# Shaping a minibinder against a Vibrio tetratricopeptide repeat protein

The target is a tetratricopeptide repeat protein from Vibrio, possibly a single domain of it.

Target sequence: YMEKEYSKAAHFTQAALSIKPSDERAINNLGLIALAKDQPRQALSIFSRHRTEPEALNNVGYFLILQGKPDEAIPYLQQAIDKNPAYYELANKNLERALAIVRERQDTSKVFLQ

Its binding site is mostly helical, with a nonpolar patch (A26, L30, L32, I33, A36, I46), polar residues such as N29, Q39 and Q42, and the positively charged K37, R41 and R49. The binder has 72 residues and meets the site with three helices.

Starting binder: SEELVREISELADELLARLDAGDSPENDRIIDRLIDEINEKLQEFIEEYEAEHGSGSGSSEEAFAILLAALQ

In silico complex, binder last:
């Protein structure tokens, strides 16, 4: 009964507002669903419900990399860095990863052109 | 499992449309309800996948990746 009430409240709150690790997974899953439907602006809105704008931008970029779209991730990661008043280590690492993947794709293409 | 993918896709489309609507307490309640429904259907999808393919390390992440591919 009390456990049932916590589960019910946790389910509702975690889908939108909680900071627990499982709640982060629920928000991430919803943002990823929005990205799968090619709706990055709405994914940004979902991530922003309990995160700062730089953090939400970084999340969009990170998950676009995971979707195999590192070229699309770059402008989101650049904005995350630009909007943070200090050095944003996570967004910079994600940007480096996206650029490395793009560079490797270009190098592979150049090998075939040679 | 195709029915669950369709249901999740339809609920996601409604959620995304509601996120574009103006802010209001009623719209926020609808968004919260849609979030809950999507998460329930997602859990059902993962459980169906694990029942068919076995639960193990990373099985829920594998199921979710398959769902995302189907939604694209």
């Amino acid at each position: 009964y009390m456990e049932k009430e916590y589960s019910k409240a946790a389910h509702f709150t975690q889908a939108a507002l909680s900071i627990k690790p499982s709640d982060e997974r629920a928000i991430n899953n919803l943002g990823l669903i929005a990205l799968a439907k090619d709706q990055p602006r709405q994914a940004l809105s979902i991530f922003s419900r309990h995160r700062t704008e730089p953090e939400a931008l970084n999340n969009v970029g990170y998950f676009l990399i995971l979707q195999g779209k590192p070229d699309e991730a770059i402008p989101y990661l650049q904005q995350a860095i630009d909007k943070n008043p200090a050095y944003y280590e996570l967004a910079n690492k994600n940007l480096e990863r996206a650029l490395a993947i793009v560079r490797e794709r270009q190098d592979t293409s150049k090998v075939f052109l040679q | 499992s195709e029915e669950l993918v369709r249901e999740i896709s339809e609920l996601a489309d409604e959620l995304l449309a509601r996120l574009d609507a103006g802010d209001s307490p009623e719209n926020d309640r609808i968004i919260d309800r849609l979030i809950d429904e999507i998460n329930e259907k997602l859990q059902e999808f993962i459980e169906e996948y694990e029942a068919e393919h076995g639960s193990g390390s990373g099985s829920s992440e594998e199921a979710f990746a398959i769902l995302l591919a189907a939604l694209q």

All structures here come from a model, and each effect on binding is a prediction drawn from them rather than a measurement. Every candidate mutates the running best, initially the starting binder, and its mutations carry forward only if it improves on that design. Below, target residues are labelled as such; all others belong to the binder.

## Helices 1 and 2 across the site

The first candidate pairs L16M with I35V. L16, on helix 1, rests against target A34, K37, Q39 and Q42, while I35, on helix 2, covers target L30. By the model, binding is about as likely as before. Both replacements keep those contacts, and D28 and I31 engage target R49. These modest nonpolar swaps seem tolerated.

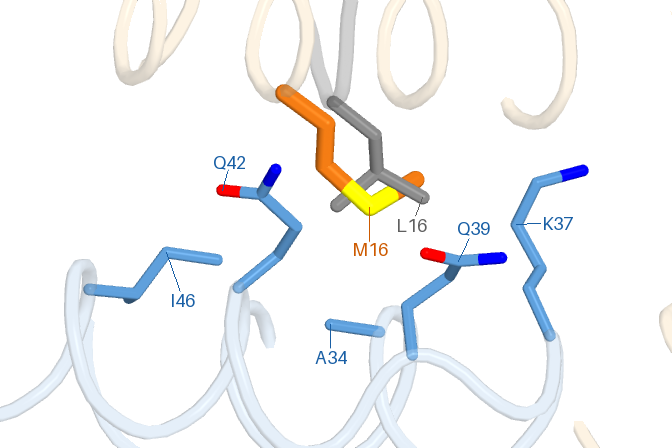
L16M beside target A34, K37, Q39, Q42 and I46, with the old side chain gray, the new one orange and target residues blue. In every panel, a dashed line is a polar contact in that particular model; the text counts only contacts that most of the models share.

L16K puts a charge in place of the same leucine. The model finds this candidate less likely to bind. The lysine touches target Q39 and Q42 but loses target A34 and K37, plausibly because the two lysines repel each other.

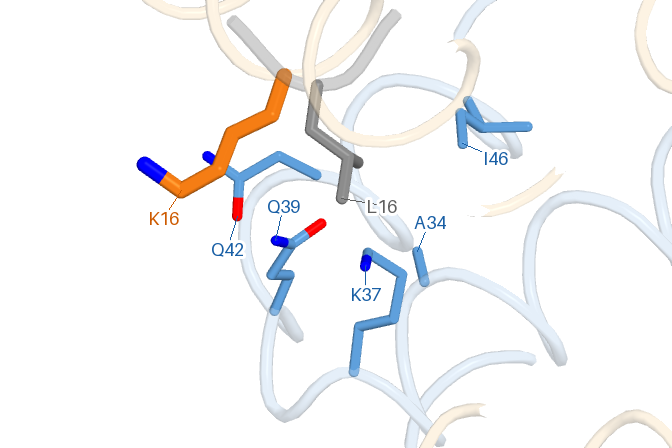
L16K with target A34, K37, Q39, Q42 and I46.

S9Y replaces a helix 1 serine that hydrogen-bonds to target K37. Binding becomes far less likely in the model, which cannot place the binder with confidence. The ring may be too bulky for a spot that suits a small hydroxyl side chain.

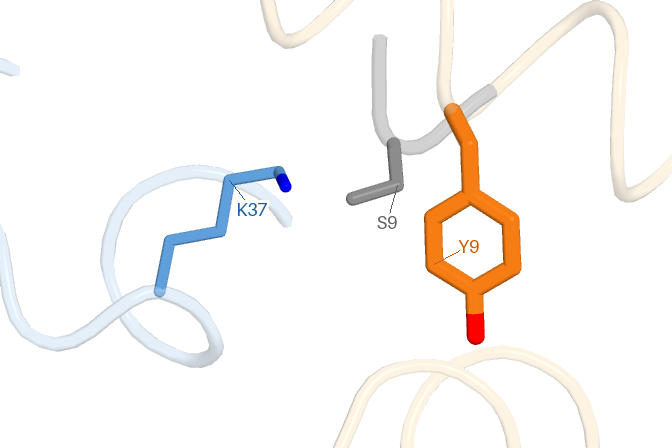
S9Y next to target K37.

Next, I35P alters the contact with target L30, and E61F removes helix 3's salt bridge to target R25. The pair is predicted to be far less likely to bind, and no reliable arrangement emerges. Proline breaks a helix's backbone hydrogen bonding, making it a natural suspect, but E61F may contribute.

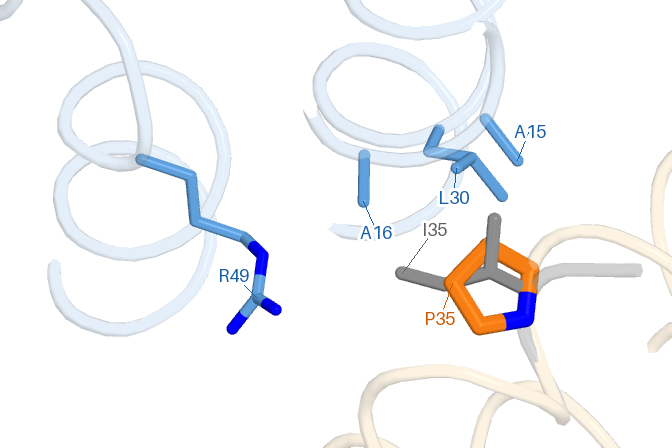
I35P laid onto the earlier pose, near target A15, A16, L30 and R49.

I31N and I35L change a residue that grazes target R49 and its neighbor on target L30. The modelled chance of binding holds steady. The binder shifts, leaving N31 without a stable partner and L35 just brushing target A26 and L30. L15 and L16 now reach target L30 as I38 leaves it, so gains may offset losses.

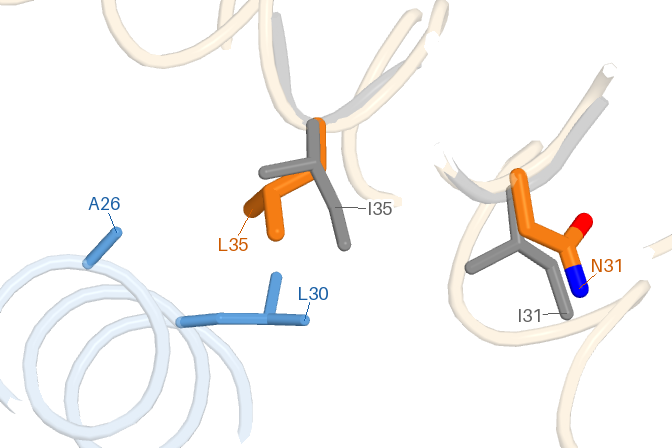
I35L and I31N near target A26 and L30, with the old binder laid onto the new pose.

D28E and N39Q each lengthen a helix 2 side chain by one carbon. D28 has no lasting contact, and N39 only skims target A26 and L30. By the model, this candidate is more likely to bind, and it becomes the running best. E28 forms a salt bridge with target R49, and Q39 settles against target A26. Extra reach probably helps, though neither mutation can be credited alone.

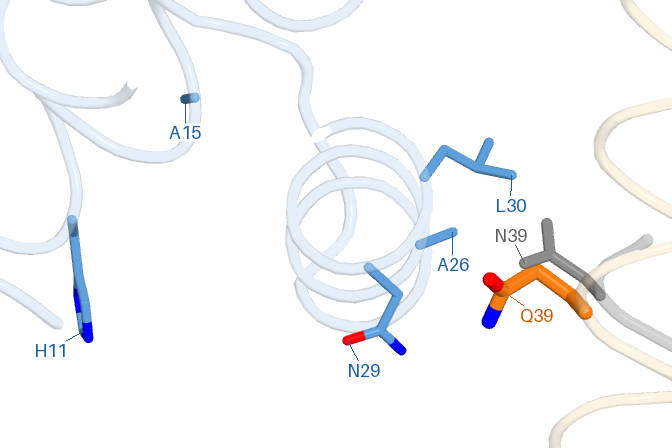
N39Q among target H11, A15, A26, N29 and L30.

Back on helix 1, I8V trims a residue in faint contact with target I33, while S9I removes the hydroxyl bonded to target K37. The model rates binding far less likely and finds no dependable placement. Both larger replacements for S9 now accompany steep declines, suggesting a need for serine's size or hydrogen bond, although I8V clouds this case.

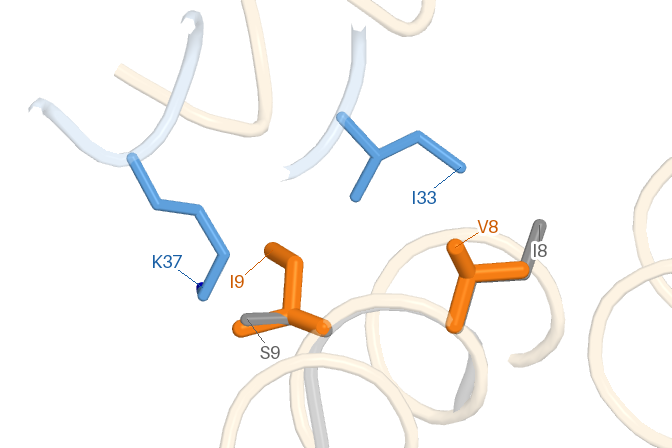
S9I and I8V laid onto the earlier pose, beside target I33 and K37.

I35M exchanges the branched side chain on target L30 for a longer, flexible one. Binding is predicted to be more likely, so M35 joins E28 and Q39 in the running best. Methionine keeps target L30 and adds target R49, while L16 regains target A34 and K37, and L19 regains target Q42. Its length may span a gap that valine and leucine did not.

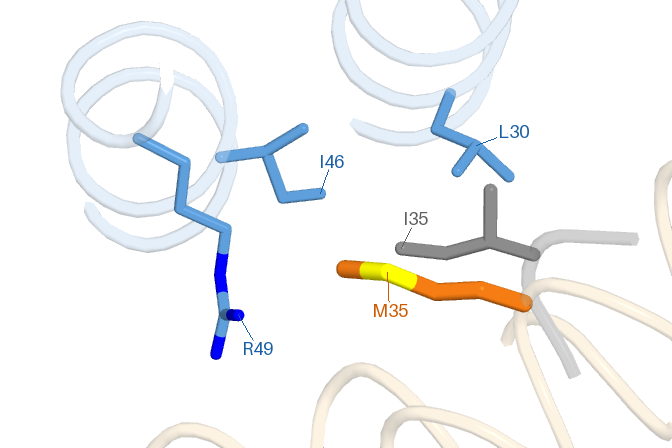
I35M with target L30, I46 and R49.

## Nonpolar contacts on the three helices

F64Y adds a hydroxyl to the helix 3 ring lying on target N29, L32 and I33, and Q72L changes the last residue, which touches target A36. This candidate is far less likely to bind, by the model, and its position is uncertain. Burying a hydroxyl against nonpolar residues could be costly, but the two effects cannot be separated.

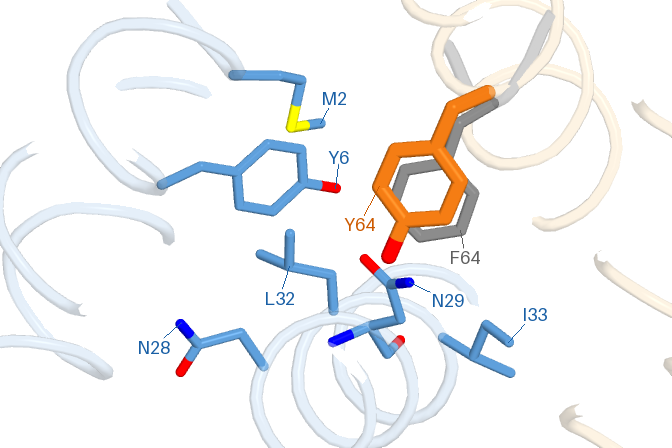
F64Y laid onto the earlier pose, among target M2, Y6, N28, N29, L32 and I33.

L19F enlarges a helix 1 leucine that sits against target Q42 and I46. The predicted likelihood of binding falls sharply. The ring keeps target I46 but trades target Q42 for target S45. It may fit poorly, though that small exchange hardly explains so large a drop.

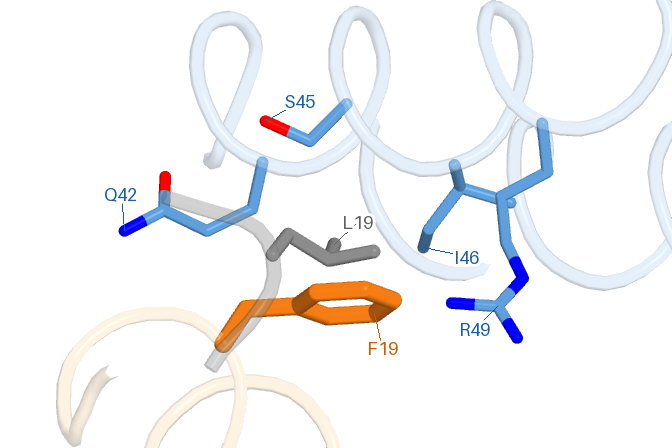
L19F beside target Q42, S45, I46 and R49.

L42F and L68M replace a helix 2 leucine on target N29 and a helix 3 leucine on target L32, I33 and A36. Together they make binding far less likely in the model. F42 retains its partner, but M68 loses target A36 and F64 loses target I33. Looser helix 3 packing is a plausible cause, and either mutation could produce it.

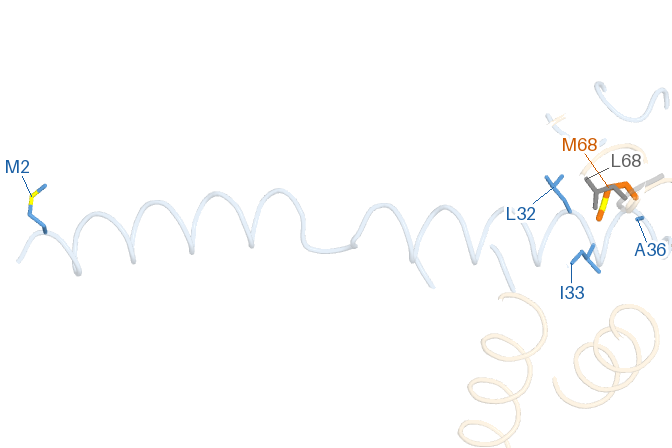
L68M with target M2, L32, I33 and A36.

## The binder's surface and the polar rim

R18A and I30E alter residues on helices 1 and 2 that have no stable target contact. The model sees little difference in the chance of binding. The binder moves, but neither replacement engages the target, which probably explains the indifference.

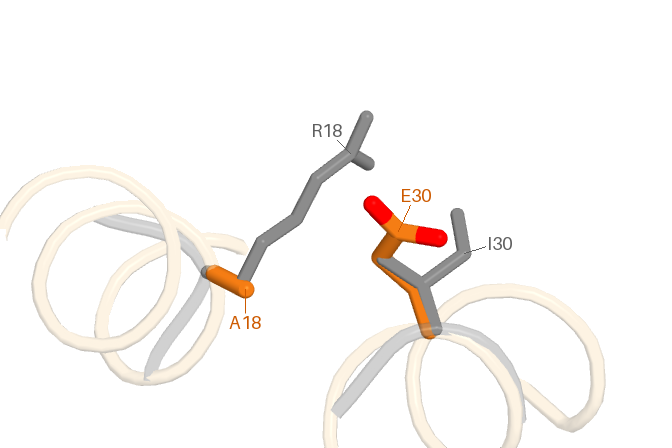
R18A and I30E, with the old binder laid onto the new pose and no target residue close enough to draw.

L16A shrinks the leucine touching target A34, K37, Q39 and Q42, while S60Q changes a helix 3 residue without a steady partner. The result is more likely to bind, by the model, and both mutations enter the running best. A16 touches only target Q42, and Q60 remains free. The binder shifts so that I8 meets target I33, D13 hydrogen-bonds to target Q39, and L19 reaches target S45. A smaller residue may let helix 1 seat better, although S60Q could play a part.

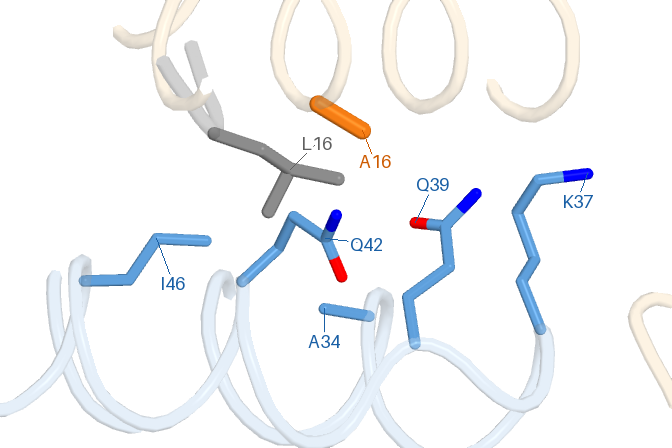
L16A beside target A34, K37, Q39, Q42 and I46.

S57P places proline in a loop, at a position with no persistent target contact. Predicted binding is about equally likely. The binder shifts, but P57 gains no partner. Loops generally accept proline more readily than helices do.

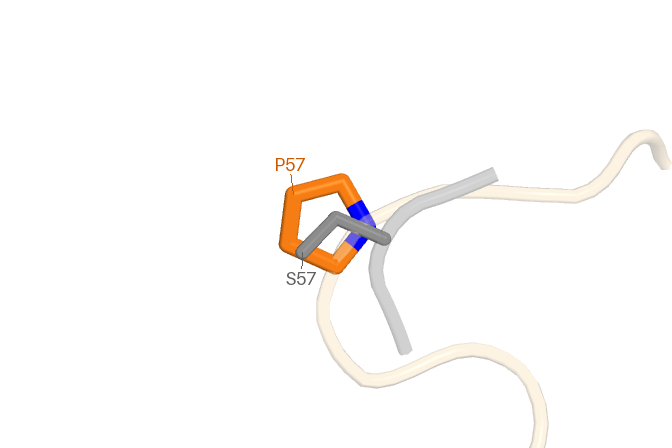
S57P, with no target residue close enough to draw.

Q60R gives the unengaged glutamine a positive charge. In the model, the odds of binding scarcely move. R60 lies near the like charge of target R25, but water may screen the repulsion.

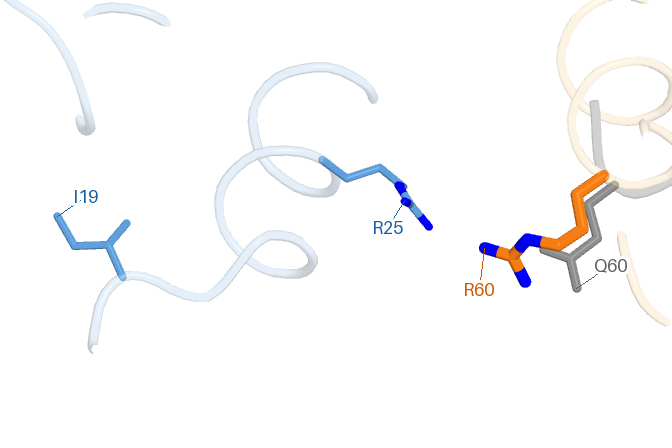
Q60R near target I19 and R25.

## From the central patch outward

I38W puts the largest side chain where a helix 2 isoleucine meets target L30. The model judges this candidate far less likely to bind. Tryptophan spreads over target A26, N29, L30 and I33, and the binder shifts. Helix 1 gains some contacts, but I8 loses target I33, A12 loses target K37, and D13 loses its bond to target Q39. The ring seems to win its own contacts by displacing the rest of the binder.

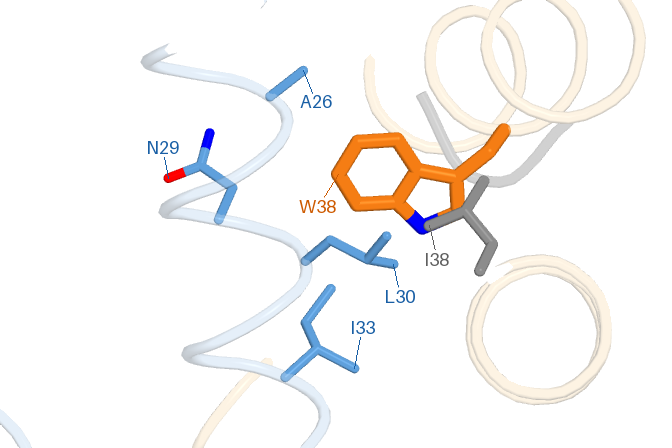
I38W against target A26, N29, L30 and I33.

E3R and E61Q replace two acids, neither of which holds onto the target in the running best. Binding is predicted to be about as likely as before. Neither new residue finds a partner, suggesting that charge at these positions matters little.

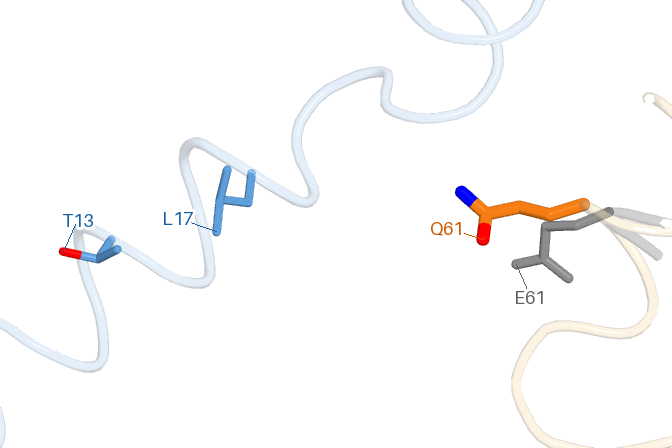
E61Q near target T13 and L17.

D20L removes a helix 1 acid that forms a salt bridge with target R41 and a hydrogen bond with target Q42. By the model, the likelihood of binding is essentially unchanged. Leucine merely grazes target Q42. The lost bonds may have offered little over bonding to water.

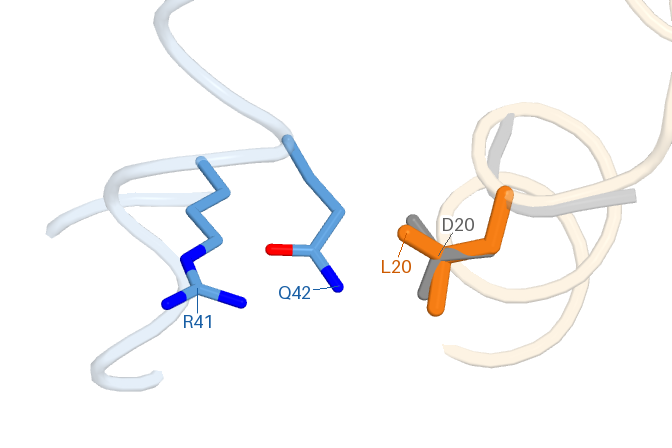
D20L beside target R41 and Q42.

E3R alone reverses the charge of a helix 1 residue with no steady contact. The modelled prospect of binding stays level, presumably because R3 also leaves the target alone.

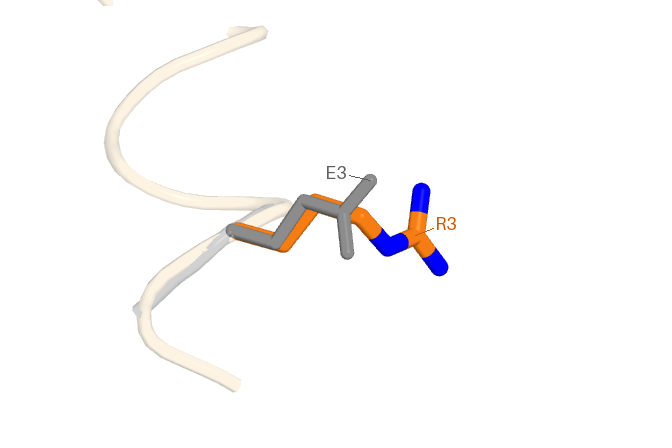
E3R, with no target residue close enough to draw.

## The whole interface

The overall best carries L16A, D28E, I35M, N39Q and S60Q. By the model, it is far more likely to bind than the starting binder, and its interface is predicted with confidence.

Final binder: SEELVREISELADELAARLDAGDSPENERIIDRLMDEIQEKLQEFIEEYEAEHGSGSGSQEEAFAILLAALQ

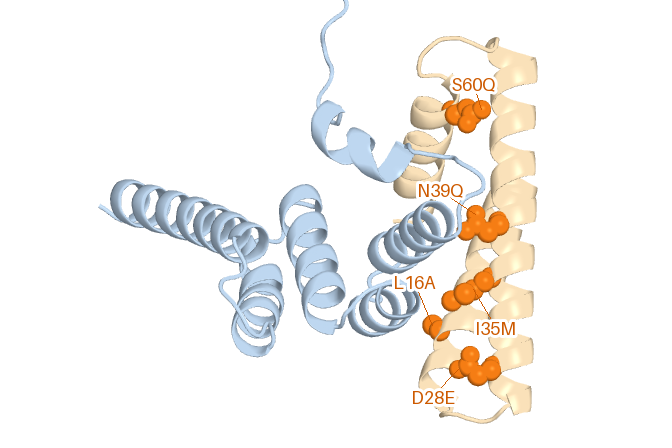
The final complex, with the target pale blue, the binder pale orange and side chains that differ from the start as orange spheres.

On helix 1, the predictions favor small residues facing target K37 and Q42: S9 with its hydrogen bond, A12 and probably A16. Acidic D13 pairs with target K37, while I8 and L19 cover target I33 and I46, respectively.

On helix 2, they favor reach. The acids E28 and D32 pair with target R49, flexible M35 spans target L30, I46 and R49, and Q39 hydrogen-bonds to the backbone of target A26. Among the retained mutations, only I35M was tested alone. Nonpolar I38 and L42, together with helix 3's F64, L68 and L71, cover the stretch from target N29 to target A36.

Positions 3, 18, 20, 30, 57 and 60 appear tolerant of change. The predictions argue against a positive charge at 16, larger residues at 9, and aromatic rings at 19 or 38. Paired mutations also suggest avoiding proline in helix 2 and changes to the packing around F64 and L68. Overall, the model favors side chains that fit the available space and let all three helices rest on the target together.